The starting design is an antibody Fv that sits against a helix and neighbouring loops of the UPF0102 protein HMPREF9709_00868 from Tissierellia. All structures and binding changes described here are computational predictions, not observations. Numbering is sequential along each chain.

Target sequence: MSNETKVTGRLGEEIASKFLKKHGYTILERNFTTNFAEADIIALYDDTIVIVEVKTRKNFEYTSASQSVNNIKQVKLKNLGLYYIDKWRLYDYNLRFDIIECYWQIKKINHIINAF

Starting design: VH: DVKLVESGGGLVKPGGSLKLSCAASGFTFDDYNMSWVRQTPEKRLEWVAIIQSLKGRTYYSDSVKGRFTISRDNAKNTLYLQMSSLKSEDTAMYYCTRGGSIGSDISGFDYWGQGTSVTVSS VL: DIQMTQSPASLSASVGETVTITCRASGNILGLLAWYQQKQGKSPQLLVYNANKLADGVPSRFSGSGSGTQYSLKINSLQPEDFGSYYCQHGRGRVPTFGGGTKLEIK

The predicted pose of the binder on its target:
């Protein structure tokens, strides 16, 4: 990953975090890392723990958001979510996986709830 | 500077009730999950109950579910354990423990009080 | 429920020796394992969390390792203050359980 791509990705995560806060989410974690995966954002919405994958894109793409997170990464993020539930004993909370796409050239945010 | 001080233990007959208290200081109590852990006379450690900072949800071990109630008063920085229908198996040293803050790296029970003794005997 | 089997139950060692205590879980606990030290007459104190992370103030001669179902606590170059009891504890699921303990005694 180039330095420019890494910097652009961090900007996307900051934008996504502000977007989530504006829409009633509480940010619990940024860049939460385990031995097997990293979640960009973990947030709370009502009774739901939301694992958010942030995608920073130049412009709109044809491919759906769920297809942009491959099956291997989906499994890793699901396992990370269960790990987070276990770590803090959040057993009465729902677990949800979202994608936020930040289209920075056109200044658009697409929040895909329950993406996988 | 973190301090947890338990009180309220004593001798009680089977079927009786006790309420334990834990006075907390030296940290932002509201932000932390809090637990009770007990140590039996055989020196086994058993988790009893937790109350979370996030929405105040509670969880209990199967051995005490329905008989014990954990609660907290964030204004008084105090954790409670209401024990009812006490059994001889509940005889133990009861520890107040801090269970970490969501968003921190530390999990587990990072601070323990000195304990308060509960004896359930005829 | 996940059961923890801790071994040995008792261990004698001299100052300066290196010892290892093990915990085996009956199912995968995903590295959600803690180690506690309890000195005689005192409350337990956290040594290691998340299998391999040292709690604040714990000397570097302590180290935790393991994954899946098998975990270890290693104490290099034992000091007089290290003698006491050690407990592992898993943090997976609604019911965390402790190992049976290891009493570490001076030889």
């Amino acid at each position: 990953m180039s330095n420019e791509t890494k910097v652009t990705g961090r900007l996307g995560e900051e934008i996504a975090s502000k977007f989530l806060k504006k829409h009633g989410y509480t940010i619990l974690e940024r860049n939460f890392t385990t031995n097997f995966a990293e979640a960009d954002i973990i947030a709370l919405y009502d009774d739901t723990i939301v694992i958010v994958e942030v995608k920073t894109r130049k412009n709109f793409e044809y491919t759906s958001a769920s297809q942009s997170v491959n099956n291997i990464k989906q499994v890793k993020l699901k396992n990370l979510g269960l790990y987070y539930i276990d770590k803090w004993r959040l057993y009465d909370y729902n677990l949800r996986f979202d994608i936020i796409e930040c289209y920075w050239q056109i200044k658009k945010i697409n929040h895909i709830i329950n993406a996988f | 500077d973190v301090k947890l001080v338990e009180s309220g233990g004593g001798l009680v007959k089977p079927g009786g009730s006790l309420k334990l208290s834990c006075a907390a200081s030296g940290f932002t109590f509201d932000d932390y999950n809090m637990s009770w852990v007990r140590q039996t006379p055989e020196k086994r450690l058993e988790w009893v109950a937790i109350i979370q900072s996030l929405k105040g949800r509670t969880y209990y071990s199967d051995s005490v579910k329905g008989r014990f109630t954990i609660s907290r008063d964030n204004a008084k920085n105090t954790l409670y354990l209401q024990m009812s229908s006490l059994k001889s198996e509940d005889t133990a040293m009861y520890y107040c423990t801090r269970g970490g803050s969501i968003g921190s790296d530390i999990s587990g029970f990072d601070y323990w009080g000195q304990g308060t003794s509960v004896t359930v005997s005829s | 429920d996940i059961q923890m089997t801790q071994s040995p139950a008792s261990l004698s060692a001299s100052v300066g020796e290196t010892v290892t205590i093990t915990c085996r879980a009956s199912g995968n606990i995903l590295g959600l394992l803690a180690w506690y030290q309890q000195k005689q007459g005192k409350s337990p104190q956290l040594l290691v969390y998340n299998a391999n992370k040292l709690a604040d103030g714990v000397p570097s001669r302590f180290s935790g390792s393991g994954s899946g179902t098998q975990y270890s606590l290693k104490i290099n170059s034992l000091q007089p203050e290290d003698f006491g009891s050690y407990y592992c504890q898993h943090g997976r699921g609604r019911v965390p359980t402790f190992g049976g303990g290891t009493k570490l005694e001076i030889k």

Binder residues are labelled heavy or light, and unlabelled residues belong to the target. Heavy CDR-H2 lies along the loop from R89 to Y93 and reaches L44, D46 and D47. Heavy CDR-H3 meets L28, E29, K87 and W88. Light CDR-L1 rests on the helix at Y83, D86 and K87, while light CDR-L3 spans D86 to D92.

The first trial combines heavy S101W with light G91K, and predicted binding is greatly reduced. The serine in CDR-H3 only grazes W88, and the glycine in CDR-L3 grazes D86 and R89. The variant cannot be placed reliably on the target, so its contacts are unknown, and neither edit is kept.

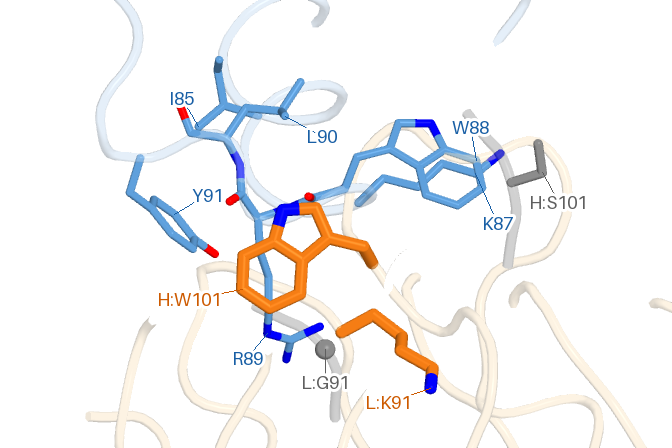
Heavy S101W and light G91K are overlaid on the earlier pose near K87, W88 and R89, with old side chains gray, new ones orange and target residues blue. Only one of the repeated predictions is pictured each time, with dashes for its possible hydrogen bonds; only those that persist from model to model count as bonds in the text.

Heavy Q52L and S101A, in the second trial, are predicted to strengthen binding greatly. The glutamine hydrogen-bonds to the backbone of W88 and R89, whereas leucine only brushes them; alanine, like serine, grazes W88. Heavy R57 trades a backbone hydrogen bond to D92 for a salt bridge and stops packing on Y93. A nonpolar residue may be cheaper to bury at heavy 52, but the two edits cannot be separated. This becomes the best design so far.

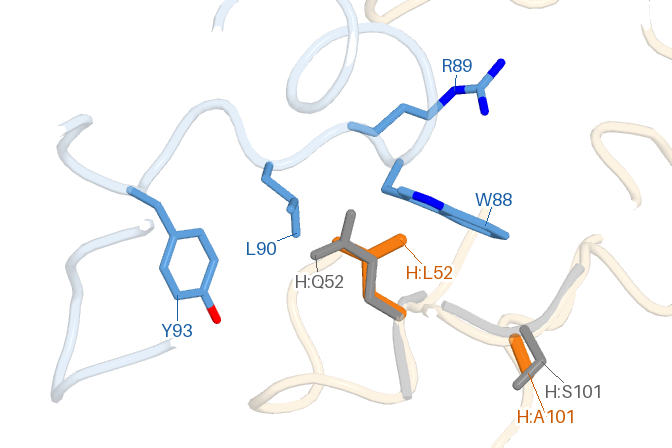
Heavy Q52L and S101A are shown with W88, R89, L90 and Y93.

With heavy K55E and light P96L, the third trial leaves predicted binding essentially unchanged. The lysine's salt bridge to D47 and packing on Y93 give way to a hydrogen bond from glutamate to Y93. Leucine packs on R89 as proline does, and the light G91 backbone gains a hydrogen bond to R89. The salt bridge may be dispensable, or its loss offset. Neither edit is retained.

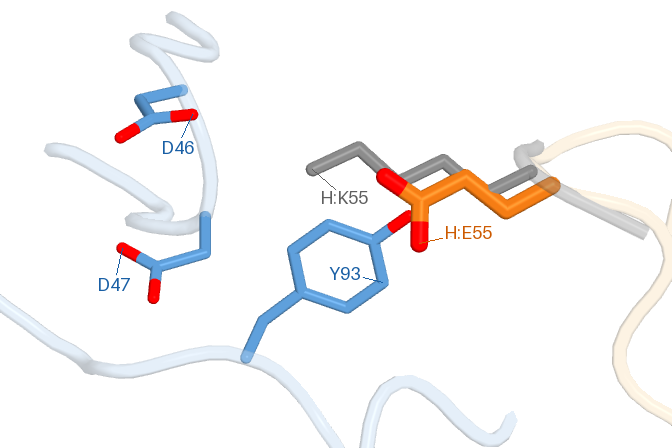
Heavy K55E is shown with D46, D47 and Y93.

The fourth trial introduces heavy N33D, K55R and A101K, which together are expected to enhance affinity. Heavy 33 in CDR-H1 and heavy 101 remain marginal to W88. In place of the lysine's salt bridge, arginine hydrogen-bonds to Y93 and the D46 backbone while packing on D47 and Y93. Its broad guanidinium group plausibly suits this acidic and aromatic patch, though its share of the gain is unknown. All three edits are carried forward.

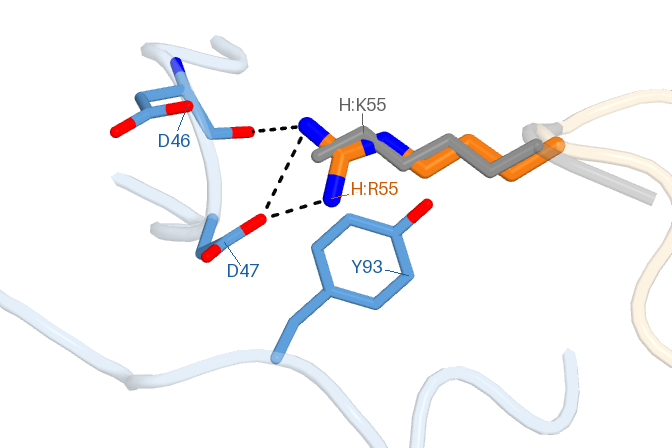
Heavy K55R is shown with D46, D47 and Y93.

For heavy T58P and I106S, the fifth trial, the predicted effect is positive. Heavy 58 in CDR-H2 makes no persistent contact before or after, and heavy 106 in CDR-H3 merely comes to graze W88. The contacts do not explain the gain, which could reflect loop shape. Both edits join the best design so far, in which heavy R55 forms a salt bridge with D47 and heavy L52 packs on R89.

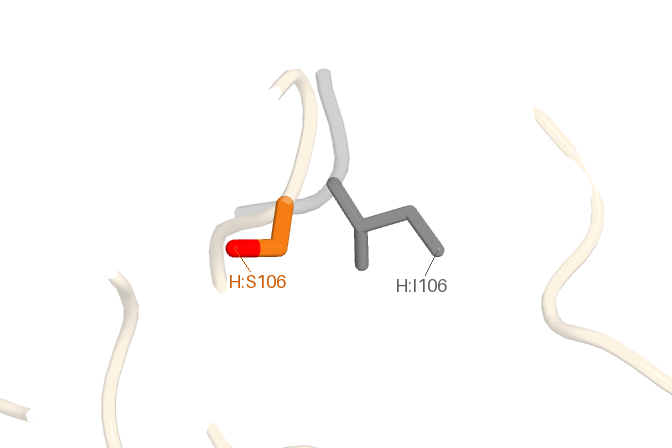
Heavy I106S is shown, with no target residue close enough to draw.

Heavy L54F, heavy I102R and light L30V make up the sixth trial and are predicted to be very damaging. Phenylalanine keeps the packing on L44 and Y93, and valine keeps that on Y83. Arginine retains W88 but loses L28, and light G93 loses its backbone hydrogen bond to D86. A charged group may be ill suited to the hydrophobic surface of L28 and W88, although any of the edits could contribute. All are discarded.

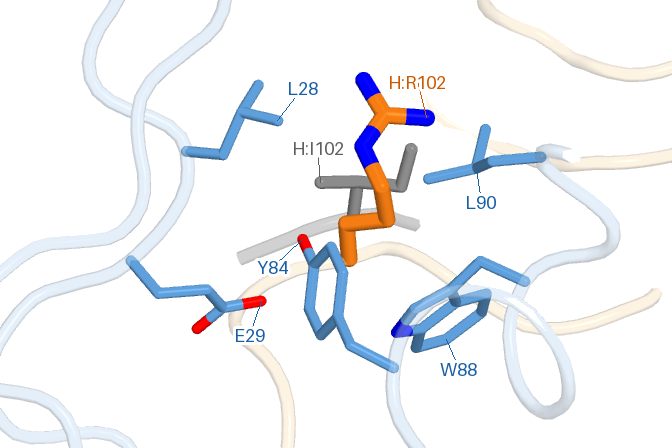
Heavy I102R is shown with L28, E29, Y84 and W88.

In the seventh trial, heavy L52R, light N50K and light R92Y are expected to reduce affinity sharply. They replace a leucine packed on R89, a CDR-L2 asparagine just reaching K87, and an arginine salt-bridged to D86. No dependable pose emerges. Placing positive charges beside R89 and K87 while removing the partner of D86 is a plausible cause, and the edits are dropped.

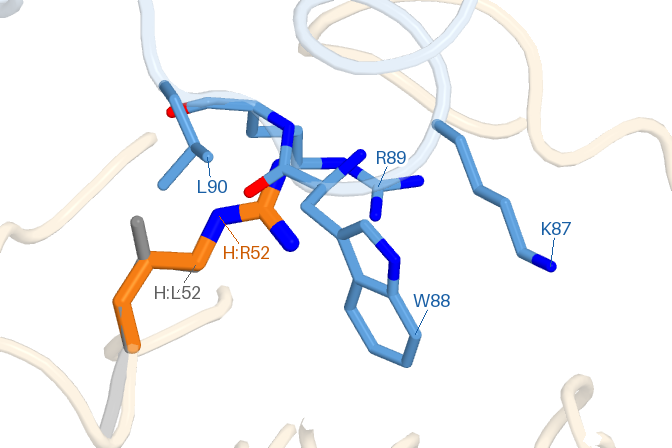
Heavy L52R is overlaid on the earlier pose near K87, W88 and R89.

The eighth trial, heavy L54Y and R55N with light G93N, is predicted to weaken binding severely. The original heavy residues together engage L44, D46, D47 and Y93, and the glycine's backbone bonds to D86 and R89. The variant's placement is too uncertain to show which contacts survive. Larger side chains may fit poorly at heavy 54 or light 93, and none of the edits is kept.

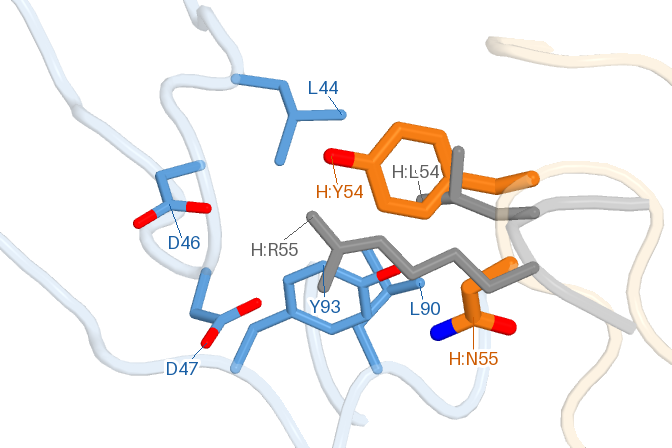
Heavy L54Y and R55N are overlaid on the earlier pose near L44, D46, D47 and Y93.

After heavy I102V and light L32M, the ninth trial, predicted binding is much reduced. Valine still packs on L28 and W88, and methionine adds D86 to the leucine's contacts with Y83 and K87. Farther away, heavy L54 loses both L44 and Y93, and the heavy R55 salt bridge moves from D47 to D46. These conservative edits may shift the Fv enough to unseat CDR-H2, and they are set aside.

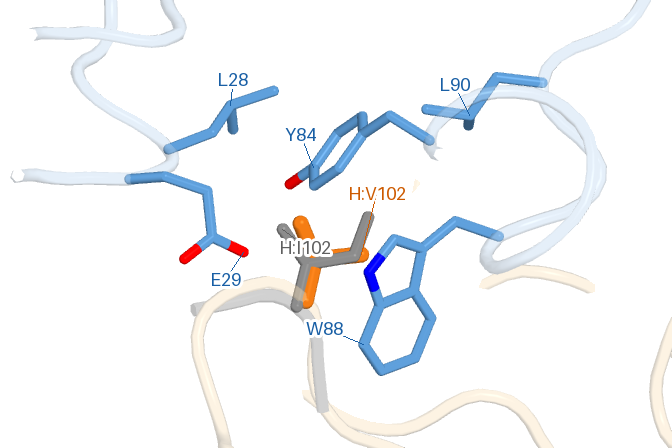
Heavy I102V is shown with L28, E29, Y84 and W88.

The tenth trial pairs heavy G100Y with light L32F, and the predicted effect is strongly negative. Where glycine in CDR-H3 grazes W88, tyrosine packs on it and hydrogen-bonds to the backbone of W88 and R89. Phenylalanine adds packing on D86. However, heavy R55 and R57 lose their salt bridges, and heavy I50 loses its packing on R89. The local gains seem to come at the expense of CDR-H2, and neither edit is adopted.

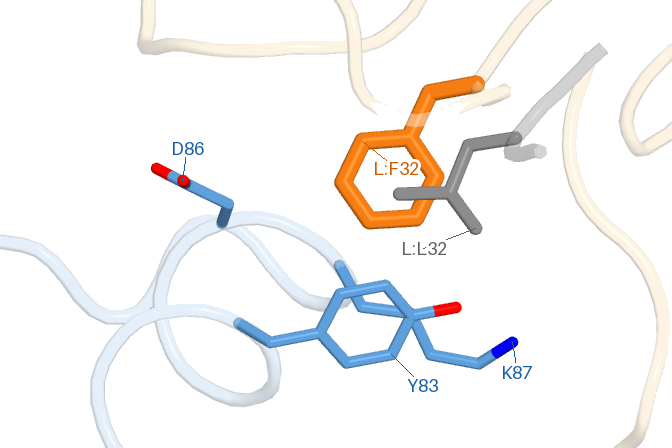
Light L32F is shown with Y83, D86 and K87.

Heavy I50Y and Y59F, the eleventh trial, are predicted to weaken binding. Both CDR-H2 positions still pack on R89, and heavy 59 also keeps Y91. Phenylalanine lacks the hydroxyl, and the hydrogen bond to the R89 backbone disappears. That loss is a likely contributor, though the bulkier heavy 50 may matter too. The best design so far stands.

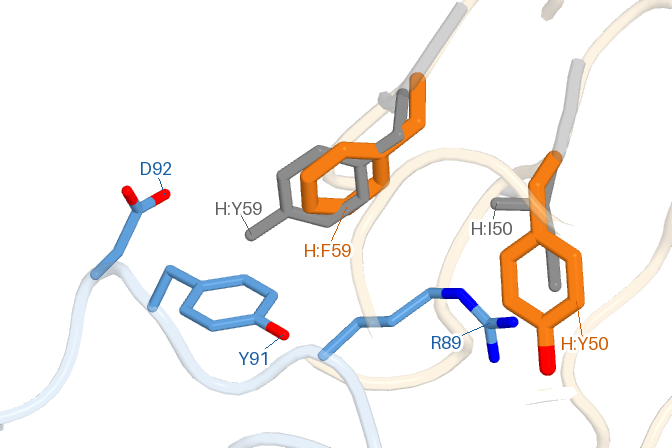
Heavy Y59F and I50Y are shown with R89, Y91 and D92.

The twelfth trial combines heavy R57N, heavy G103H and light P96D, which are expected to reduce affinity greatly. Asparagine replaces packing and a salt bridge at D92 with hydrogen bonds to D92 and Y93. Histidine keeps the backbone bond to E29 and adds one from its side chain, while aspartate forms a salt bridge with R89. The new polar contacts may not repay the cost of shedding water and losing the arginine. None is carried forward.

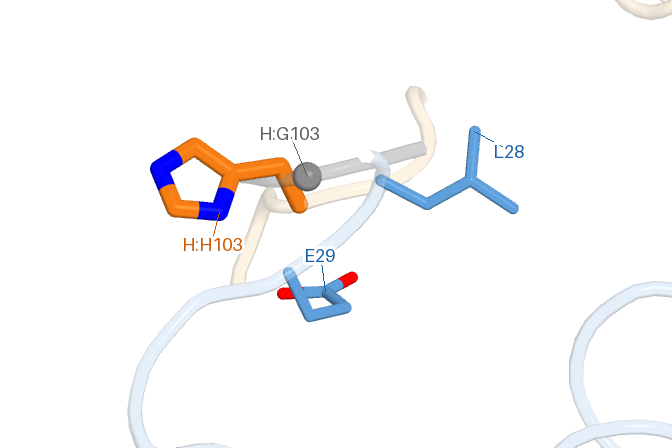
Heavy G103H is shown with L28 and E29.

For heavy G100K and K101M, the thirteenth trial, predicted binding is greatly reduced. Both original residues only skim W88, and the variant has no trustworthy pose. Since heavy 101 has accommodated serine, alanine and lysine, and G100Y also belongs to a poor variant, suspicion falls on losing the glycine, although methionine is not cleared. Both edits are discarded.

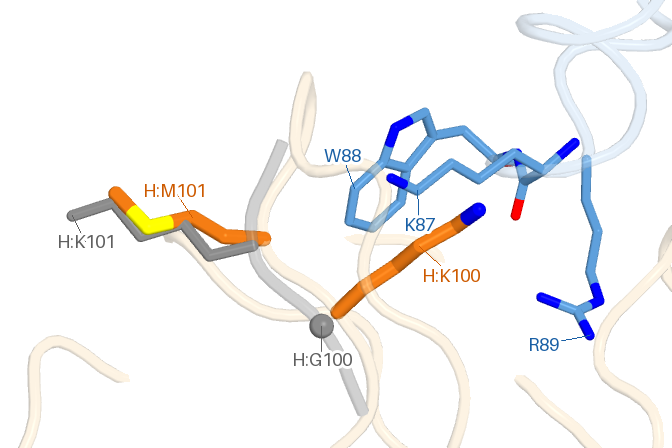
Heavy G100K and K101M are overlaid on the earlier pose near K87, W88 and R89.

The fourteenth trial, heavy G103I with light G91T, is predicted to be highly damaging. Isoleucine loses the glycine's backbone hydrogen bond to E29 and only brushes L28 and E29. Light 91 gains a backbone bond to R89, but heavy L54 comes away from L44. Branched residues may distort loops that rely on glycine's flexibility, and neither edit is kept.

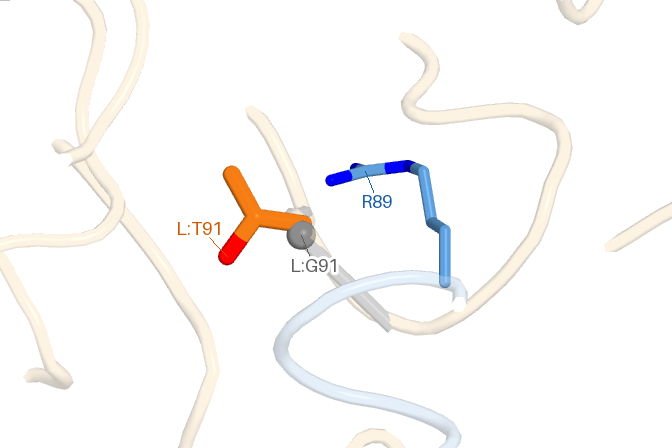
Light G91T is shown with R89.

The best design overall comes from the fifth trial. It carries heavy N33D, Q52L, K55R, T58P, S101K and I106S, with the light chain unchanged. Its modelled interface is confident, and its predicted binding is greatly improved over the start.

Final design: VH: DVKLVESGGGLVKPGGSLKLSCAASGFTFDDYDMSWVRQTPEKRLEWVAIILSLRGRPYYSDSVKGRFTISRDNAKNTLYLQMSSLKSEDTAMYYCTRGGKIGSDSSGFDYWGQGTSVTVSS VL: DIQMTQSPASLSASVGETVTITCRASGNILGLLAWYQQKQGKSPQLLVYNANKLADGVPSRFSGSGSGTQYSLKINSLQPEDFGSYYCQHGRGRVPTFGGGTKLEIK

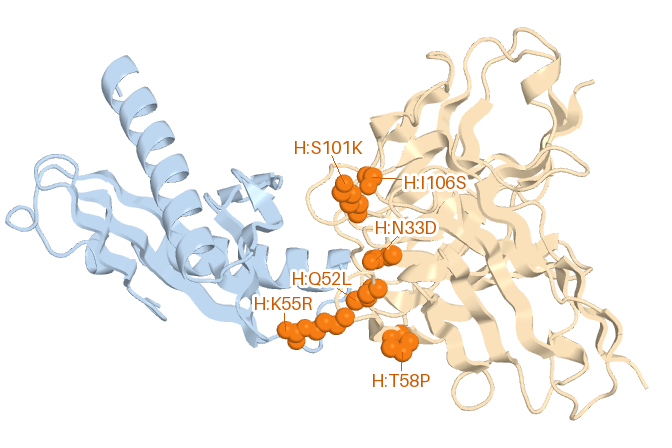
The final complex is shown with the target pale blue, the binder pale orange and the side chains that differ from the start as orange spheres.

For this target, the predictions favor aliphatic side chains against the hydrophobic surfaces: heavy I50 and L52 on R89, heavy L54 on L44 and Y93, heavy I102 on L28 and W88, and light L30 and L32 on the helix around Y83. They favor arginines at the acidic sites, with heavy R55 at D47, heavy R57 at D92 and light R92 at D86, although a variant with glutamate at heavy 55 is predicted to be tolerated. Heavy Y59 supplies a hydroxyl to the R89 backbone, light R94 packs on Y91, and the backbones of heavy G103 and light G93 bond to the target directly.

The predictions argue against replacing glycine at heavy 100 and 103 or light 91 and 93, enlarging heavy 50 and 54 or light 32, putting charge at heavy 52 or 102, and accepting new contacts that displace CDR-H2. Because every trial combines edits, these preferences are inferences from groups of changes.